Engineer: The target is a glyoxalase from Bacillales, or possibly one domain of it. Where does our nanobody sit?

Analyst: On a patch of helix, strand and loop, rich in charged side chains. All structures and outcomes here come from computation, not experiment.

Engineer: The target sequence is MTEYLESIHHVQLAAPVGGEEKARRFYKDILGFTEVEKPAQMRANGGCWFEQGSISLHIGIETPFVPAERAHPALYTSHLEDLAERLQQYQIDVEFDTRYEGYKRFYVYDPFRNRIEILQRES

The starting nanobody is QVQLQESGGGLVQAGGSLRLSCVASGRLSDDYTMVWFRQAPGKERKFVAAIQDGRTMYAESVKGRFTISRDNAKNTVHLQMNSLKPEDTAVYYCHSYDFLLRVSYWGKGTQVTVSS

Predicted starting complex, target first:
């Protein structure tokens, strides 16, 4: 059987009109992403593109915006405890979750209430 | 609305043991994660242990020495702390986060002091 798909190229999340600075505060300043320039033809649509390591994350503007209740990306880290502490320093609560055997993980919401899962393999 | 109250802290010599308790006023379902954090003076609050639906998670610094458990009938979470070290000295906080309501519940903390 041919393996037609290789990897995730990027994850697209959404934000309401004017959400770009909140996205930068959360994804760039707190989570450590680097903002990358959008292609010129896409800049008029607003939003921000972010990268960290092999992760590419796009925040697109959506009107009206309603966050999904269940759909979310899951991101690996090797620094789960440190990241949870950093988020709490910025007054961002996390929900630790023990239900996934073999992993430590928590959920966090971005400023737009997009759900983000952060996980680390238990060693 | 839930209120959390810790107890069981105190002064103990290195190598000793303490058992902390956290009692919740109000009902918490097994789905909610109960978490212990600790905070040394001048330091950030640090994750210690969590329990959810009978499954546990521990910070690397306490793994093998601390055990978290829950008694749902009494709405109580315990942290058994063995082989205590001076580095374990901190105020220990009980915490739960209700993701649906987006509300954090924190206890007032209980002091643990481990002398050498």
């Amino acid at each position: 059987m041919t393996e037609y798909l290789e990897s995730i190229h990027h994850v697209q999340l959404a934000a309401p009109v004017g959400g770009e600075e909140k996205a930068r505060r959360f994804y760039k300043d707190i989570l450590g992403f680097t903002e990358v320039e959008k292609p010129a033809q896409m800049r008029a649509n607003g939003g921000c593109w972010f990268e960290q390591g092999s992760i590419s994350l796009h925040i697109g503007i959506e009107t009206p915006f309603v966050p999904a209740e269940r759909a979310h990306p899951a991101l690996y880290t090797s620094h789960l405890e440190d990241l949870a502490e950093r988020l709490q320093q910025y007054q961002i609560d996390v929900e630790f979750d023990t239900r996934y055997e073999g992993y430590k993980r928590f959920y966090v919401y971005d400023p737009f209430r997009n759900r983000i899962e952060i996980l680390q393999r238990e060693s | 609305q839930v209120q959390l109250q810790e107890s069981g802290g105190g002064l103990v010599q290195a190598g000793g043991s303490l058992r902390l308790s956290c009692v919740a006023s109000g009902r918490l379902s097994d789905d909610y994660t109960m978490v212990w954090f600790r905070q040394a003076p001048g330091k950030e609050r640090k994750f210690v242990a969590a329990i959810q639906d009978g499954r546990t998670m521990y910070a690397e610094s306490v793994k093998g020495r601390f055990t978290i458990s829950r008694d749902n009938a009494k709405n109580t979470v315990h942290l058994q702390m063995n082989s205590l070290k001076p580095e374990d000295t901190a105020v220990y906080y009980c915490h739960s986060y209700d993701f649906l309501l987006r509300v954090s519940y924190w206890g007032k903390g209980t002091q643990v002091t481990v002398s050498s």

Numbering runs sequentially along each chain, without an antibody scheme. What touches what?

Analyst: The target's loop from D93 to R99 is central, with its F96 surrounded by binder T33, V35, F37, F47 and M57. CDR2 follows target T98 and R99, CDR3 reaches target D93, E95 and Y109, and the framework meets the target helix from E81 to Q89. Mutations always refer to the binder, and each mutant is built on and compared with the reference, the best design so far.

Engineer: Is R102T+S104Y tolerated without loss of affinity?

Analyst: No, predicted affinity falls sharply. In CDR3, R102 lies against target Y109 and R113, and S104 hydrogen-bonds to target D93. Threonine shortens one side chain while tyrosine enlarges the other. The mutant has no reliable placement, so neither can be singled out.

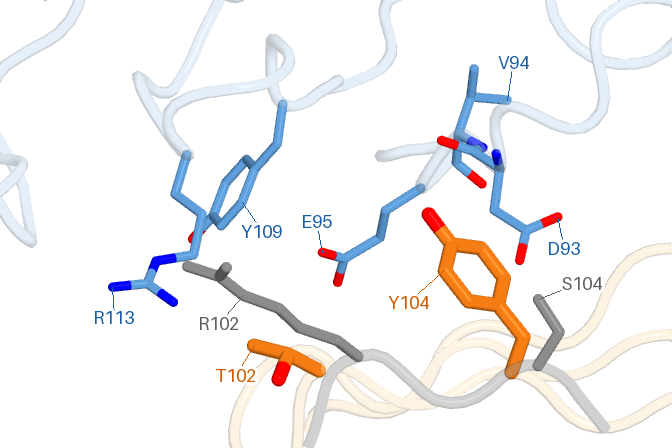
R102T+S104Y overlaid on the reference pose near target D93, E95, Y109 and R113, with old side chains gray, new ones orange and target residues blue. In every panel, a dashed line is a polar contact in that particular model; the discussion ignores those that don't recur across predictions.

Engineer: Claim: Y58S+A59F+Y97L is a better binder than the reference. Agree or disagree?

Analyst: Disagree; it is predicted to bind worse. Y58 and A59 in CDR2 only graze the target, whereas Y97 in CDR3 rests against target D93 and E95. Losing that ring may matter, but the new binding mode is too uncertain to tell.

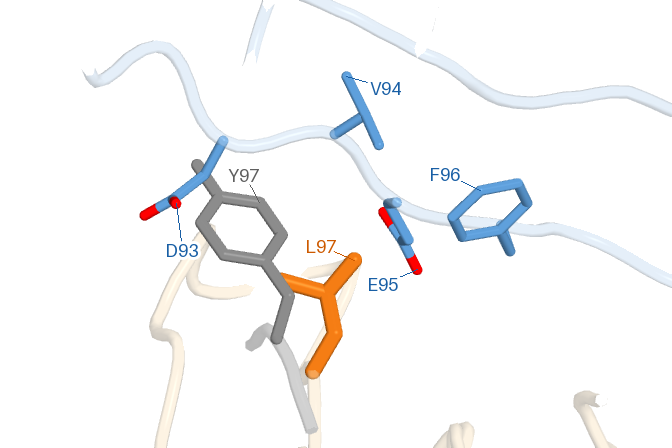
Y97L overlaid on the reference pose, beside target D93, V94, E95 and F96.

Engineer: Would R55A+F99I hurt the binder's grip?

Analyst: Yes, it is expected to weaken binding, and no dependable pose emerges. R55 in CDR2 hydrogen-bonds to target T98 and leans on target R99, while F99 in CDR3 covers target E95 and Y109. Both replacements are smaller, so they probably cover less surface.

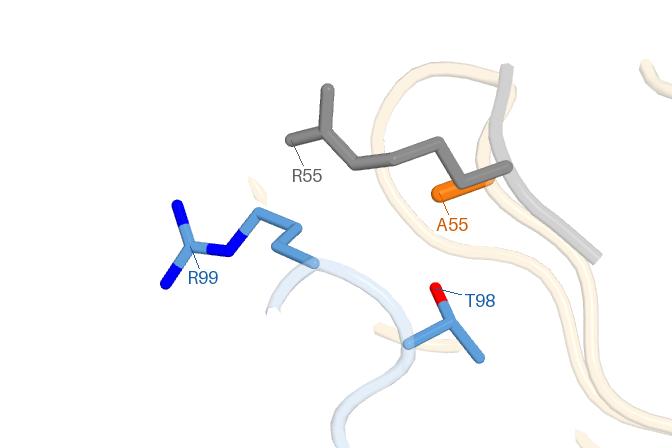
R55A with target T98 and R99.

Engineer: True or false: R102P strengthens binding.

Analyst: False; predicted binding gets much weaker, with no convincing pose. Arginine sits near the like charge of target R113, yet removing it this way brings no benefit. Proline probably cannot replace its reach to target Y109, and may also distort CDR3.

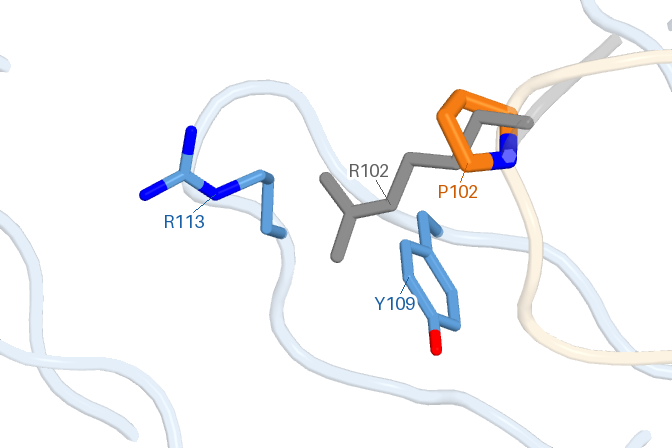
R102P overlaid on the reference pose, near target Y109 and R113.

Engineer: Is T33S+D53N+M57L tolerated?

Analyst: Yes, and predicted affinity even improves, making this the reference. S33 in CDR1 keeps the hydrogen bond to the backbone of target F96, with less packing. In CDR2, D53 had no steady contact and N53 brushes target R99, while L57 keeps target F96 and K104 but leaves T98.

Binder H95 and Y97 gain hydrogen bonds to target E95 and Y109, respectively. Binder V35 loosens from target F96, K46 loses its salt bridge to target E85, and S104 trades target D93 for E95. A better seated CDR3 may explain the gain, but no single mutation can be credited.

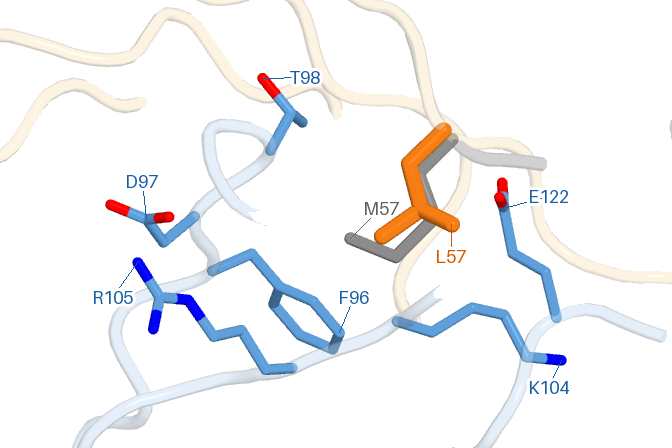
M57L among target F96, T98 and K104.

Engineer: Claim: Q52T is a better binder than the reference. Agree?

Analyst: Disagree; it is predicted to bind worse. Q52 in CDR2 hydrogen-bonds to target T98 through both its backbone and its side chain. Threonine keeps the backbone bond but turns its hydroxyl from that residue's backbone to its side chain. Contact with target R99 persists, and binder F99 also reaches it. The switched bond may be less favorable, though the contacts do not settle it.

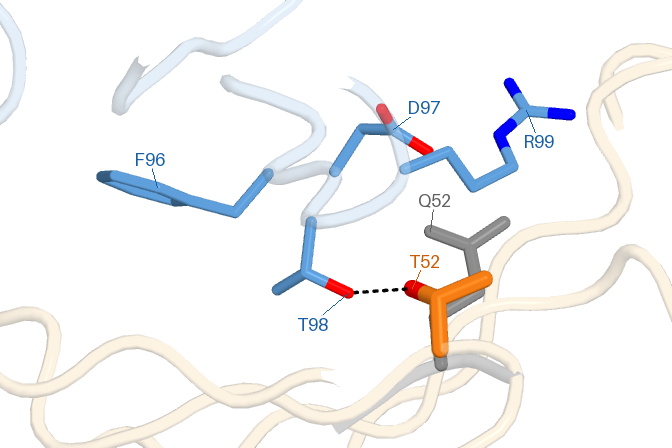
Q52T beside target D97, T98 and R99.

Engineer: Would V35I+H95R hurt the grip?

Analyst: Yes, modelled binding weakens. I35 in CDR1 presses against target E95 and F96, where valine only skimmed F96. In CDR3, R95 replaces histidine's hydrogen bond to target E95 with salt bridges to target D93 and E95. However, binder Q52 loses its bond to the backbone of target T98, and binder S104 loses target E95. The added bulk may displace neighbors enough to outweigh the charge pairing.

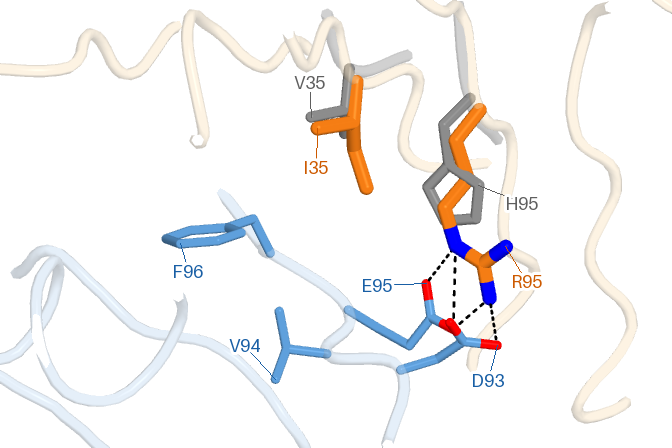
H95R and V35I facing target D93, E95 and F96.

Engineer: True or false: Q52R+Y58R+A59R strengthens binding.

Analyst: False; predicted binding is far weaker, and the placement is unresolved. Y58 and A59 sit at the fringe near target E81, which might welcome positive charge. But R52 replaces a hydrogen-bonding glutamine right beside target R99, where repulsion is plausible.

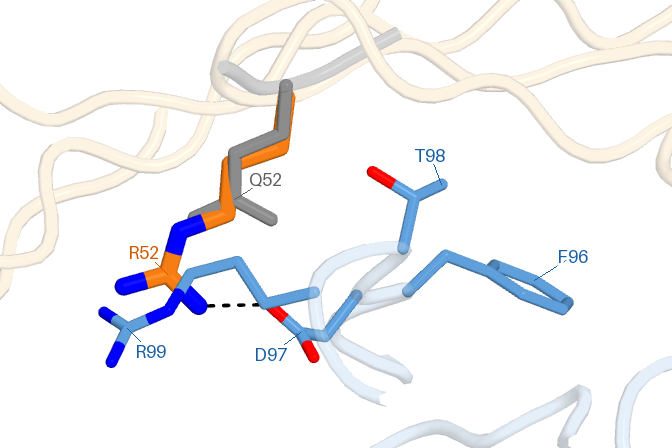
Q52R near target D97, T98 and R99.

Engineer: Is R102P tolerated in the present reference?

Analyst: No, predicted affinity again drops steeply, without a credible pose. Here R102 hydrogen-bonds to the backbones of target A68, E69 and R113 and lies against target Y109. Proline cannot donate those bonds, which seem to outweigh the like charges of target R113 and R115.

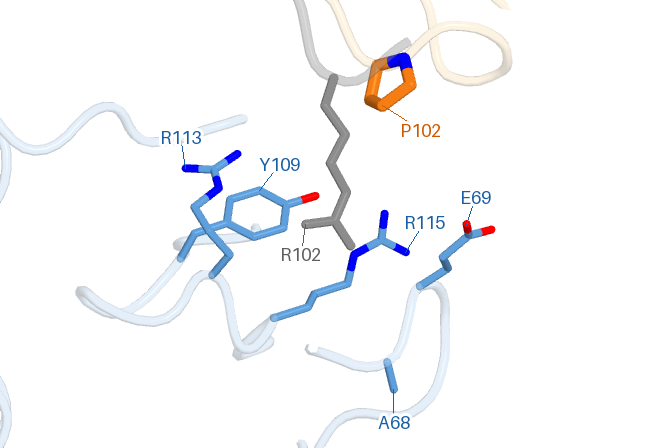
R102P overlaid on the reference pose, with target A68, E69, Y109, R113 and R115.

Engineer: Claim: S33T+L57T+R102H is a better binder. Agree or disagree?

Analyst: Disagree; it is predicted to bind much worse and finds no settled position. T33 restores a starting residue, T57 puts a small polar group where leucine meets target F96, and H102 is probably too short for arginine's bonds to the target backbone. Their effects cannot be separated.

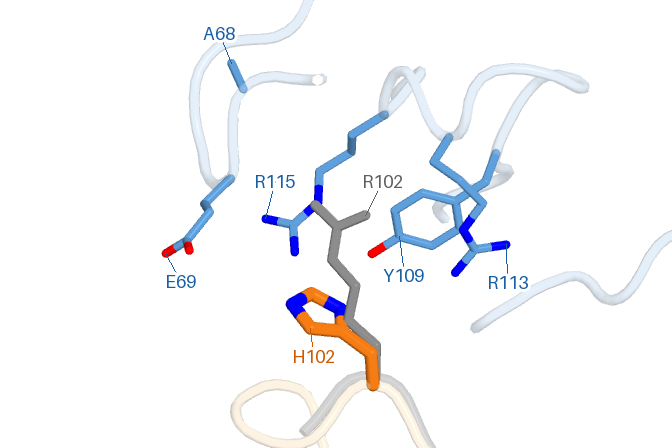
R102H overlaid on the reference pose, near target A68, E69, Y109 and R113.

Engineer: Would S33D+Y97H+R102I hurt the grip?

Analyst: Yes, a large loss is predicted, and the pose is unreliable. D33 puts a charge where serine bonds to the backbone of target F96. H97 lacks tyrosine's reach toward target Y109, and the I102 side chain cannot hydrogen-bond. Any of these could contribute.

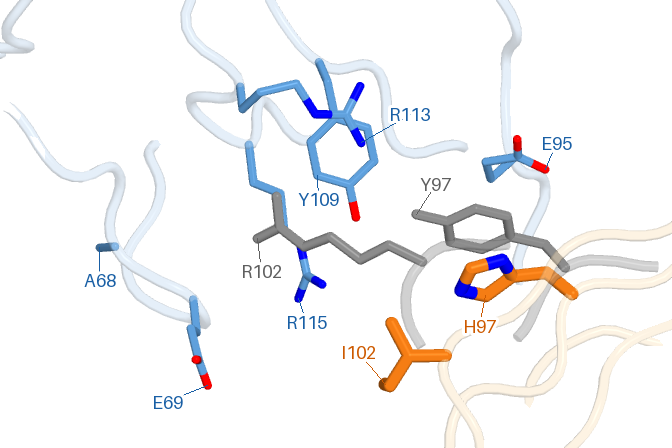
R102I and Y97H overlaid on the reference pose, near target E69, E95, Y109 and R113.

Engineer: True or false: Q52K strengthens binding.

Analyst: False; computed binding gets far weaker, with no trustworthy pose. Lysine removes the amide that bonds to the backbone of target T98 and brings positive charge beside target R99. This single mutation suggests that the charge of Q52R could have been a problem too.

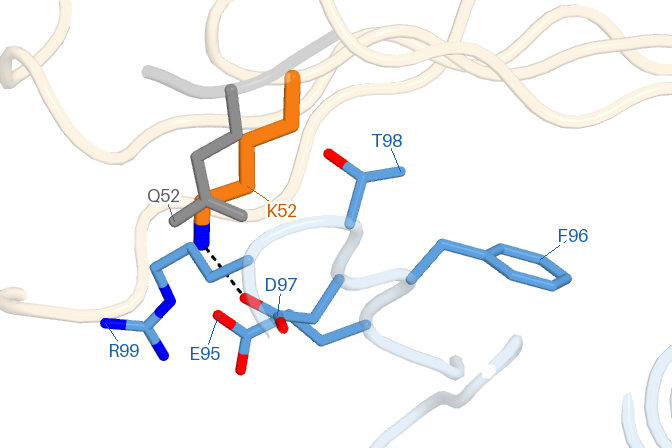
Q52K beside target D97, T98 and R99.

Engineer: Is S104R tolerated without loss of affinity?

Analyst: Yes, and predicted affinity rises, so it joins the reference. Serine hydrogen-bonded to target E95, whereas arginine lies along target D93 and E95 and forms salt bridges with both. Binder R55 also gains a bond to the backbone of target T98. H95R reached the same acids, but position 104 appears to do so without disturbing CDR2.

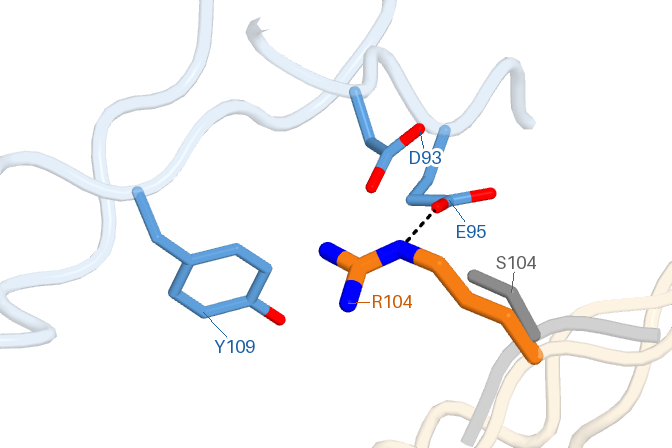
S104R with target D93, E95 and Y109.

Engineer: Claim: S33R+R55Y+R104W is a better binder. Agree?

Analyst: Disagree; it is predicted to bind far worse, with no clear placement. Tryptophan cannot keep the salt bridges to target D93 and E95, and tyrosine replaces an arginine that meets target T98 and E101. R33 may also crowd target F96, which serine only brushes in this reference.

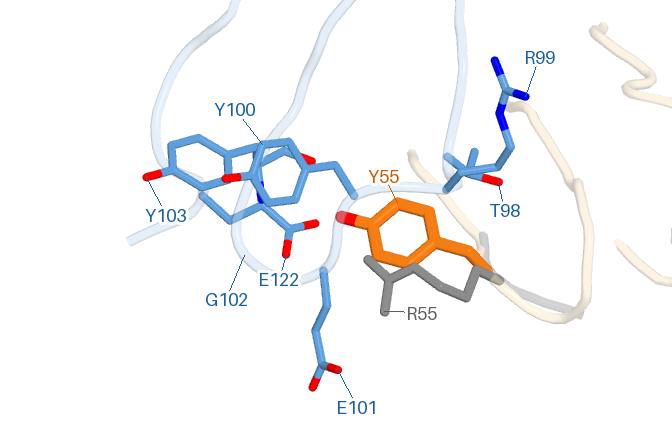
R55Y overlaid on the reference pose, near target T98, R99 and E101.

Engineer: Would Q52T+T56P hurt the grip?

Analyst: No, predicted binding holds about steady, and the reference stays. This time T52 bonds to both the backbone and the side chain of target T98. P56 in CDR2 only grazes that residue, as threonine did, and binder L57 gains contact with it. Keeping the bond to the target backbone may explain why Q52T fares better here, but both the proline and the reference differ.

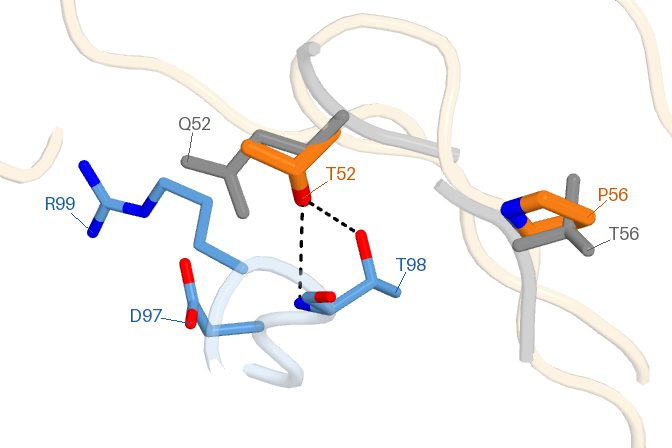
Q52T+T56P alongside target D97, T98 and R99.

Engineer: True or false: L57N+F99D+R102W strengthens binding.

Analyst: False; modelled binding is much weaker, and the pose is in doubt. N57 removes a hydrophobic partner of target F96. D99 puts an acid where phenylalanine now rests against target E95, D97 and Y107, inviting repulsion. W102 is unlikely to reproduce arginine's bonds to the target backbone.

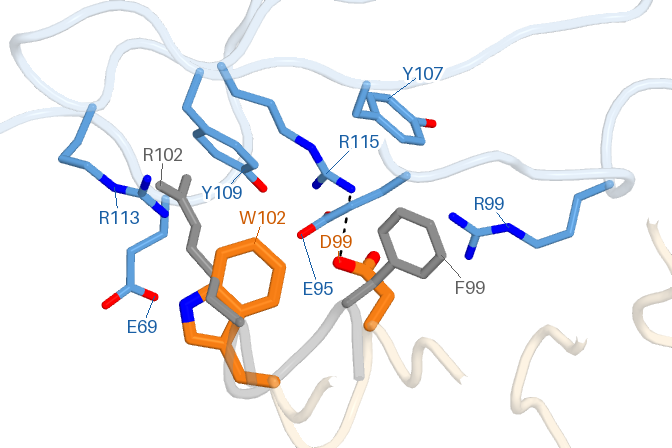
R102W and F99D near target E69, E95, Y107, Y109 and R113.

Engineer: Is D31P+L57V+Y97A tolerated?

Analyst: No, predicted affinity falls heavily, leaving no dependable pose. P31 in CDR1 gives up a salt bridge to target R99, V57 has less reach toward target F96 and K104, and A97 removes the ring against target E95 and Y109. The losses may add up.

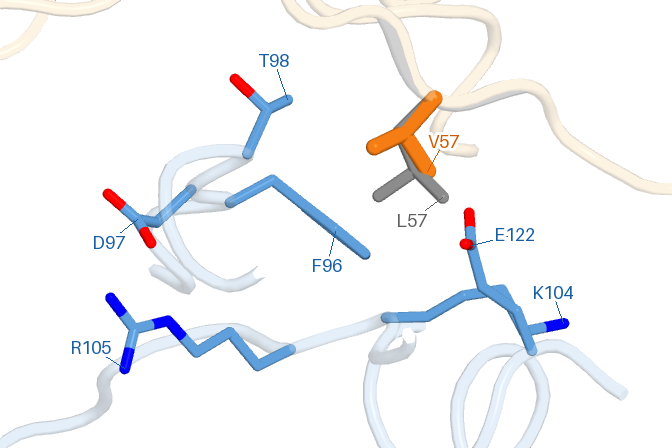
L57V overlaid on the reference pose, beside target F96, T98 and K104.

Engineer: Claim: D31E+S33D+T56I is a better binder. Agree or disagree?

Analyst: Disagree; it is predicted to bind much worse and cannot be placed reliably. E31 keeps the charge that pairs with target R99, and position 56 hardly meets the target. That makes D33 beside target F96 a suspect, although it never appears alone.

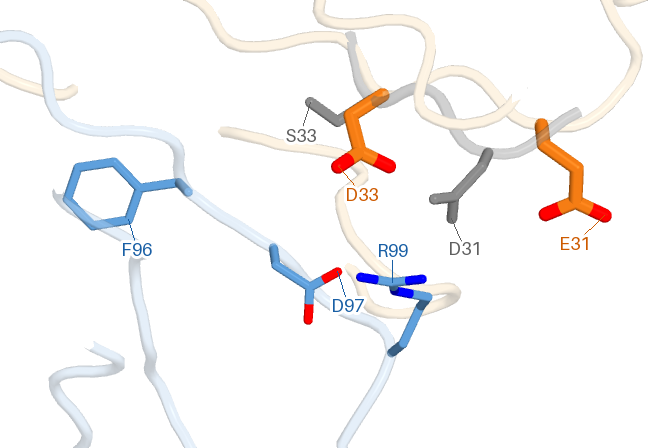
D31E and S33D overlaid on the reference pose, near target F96, D97 and R99.

Engineer: Would V35T+N53Q hurt the grip?

Analyst: No, it is predicted to improve it, and this becomes the reference. T35, like valine, only skims target F96. The longer Q53 settles against target R99, which asparagine merely brushed. Binder R55 gains contact with target R99 and a salt bridge to target E101, while binder R104 lies less closely against target E95 but keeps its salt bridges. A snugger CDR2 is a plausible cause, though neither mutation is isolated.

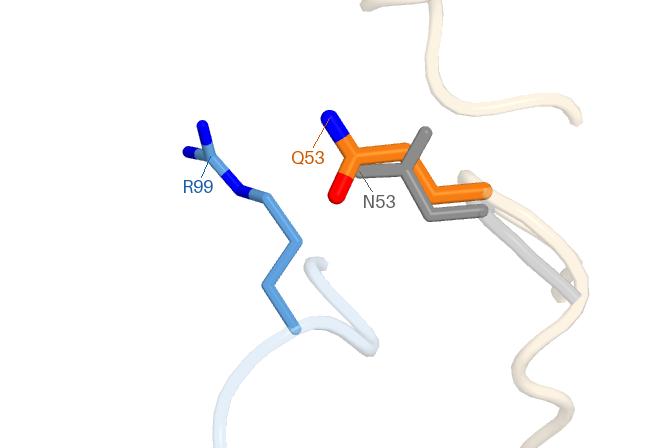
N53Q next to target R99.

Engineer: Which design is best overall?

Analyst: That one, carrying T33S+V35T+D53Q+M57L+S104R relative to the start. It is predicted to bind far better than the starting nanobody, with a confidently modelled interface.

Its sequence is QVQLQESGGGLVQAGGSLRLSCVASGRLSDDYSMTWFRQAPGKERKFVAAIQQGRTLYAESVKGRFTISRDNAKNTVHLQMNSLKPEDTAVYYCHSYDFLLRVRYWGKGTQVTVSS

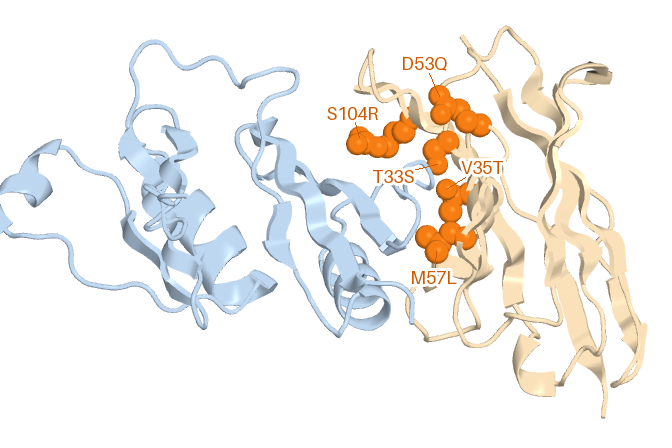
The whole final complex, with the target pale blue, the binder pale orange and side chains that differ from the start as orange spheres.

Engineer: So what does this target want from a binder?

Analyst: The predictions favor enclosing target F96 with hydrophobic binder residues F37, F47 and L57, with a small hydroxyl at 33 bonding to its backbone. Along target T98 and R99, they favor neutral polar side chains at binder positions 52 and 53, with R55 reaching target E101. Target D93 and E95 suit arginine at binder position 104 and a hydrogen bond from binder H95. Binder Y97 and F99 supply rings against target E95, Y107 and Y109, and binder R102 bonds to the target backbone despite nearby positive charges.

The clearest things to avoid are lysine at 52 and proline at 102, and every mutant replacing R102 is predicted to bind far worse. With less certainty, since the mutations come in groups, the predictions disfavor charge at 33, added bulk at 35 and 95, shorter side chains than leucine at 57, and losing the rings at 97 and 99.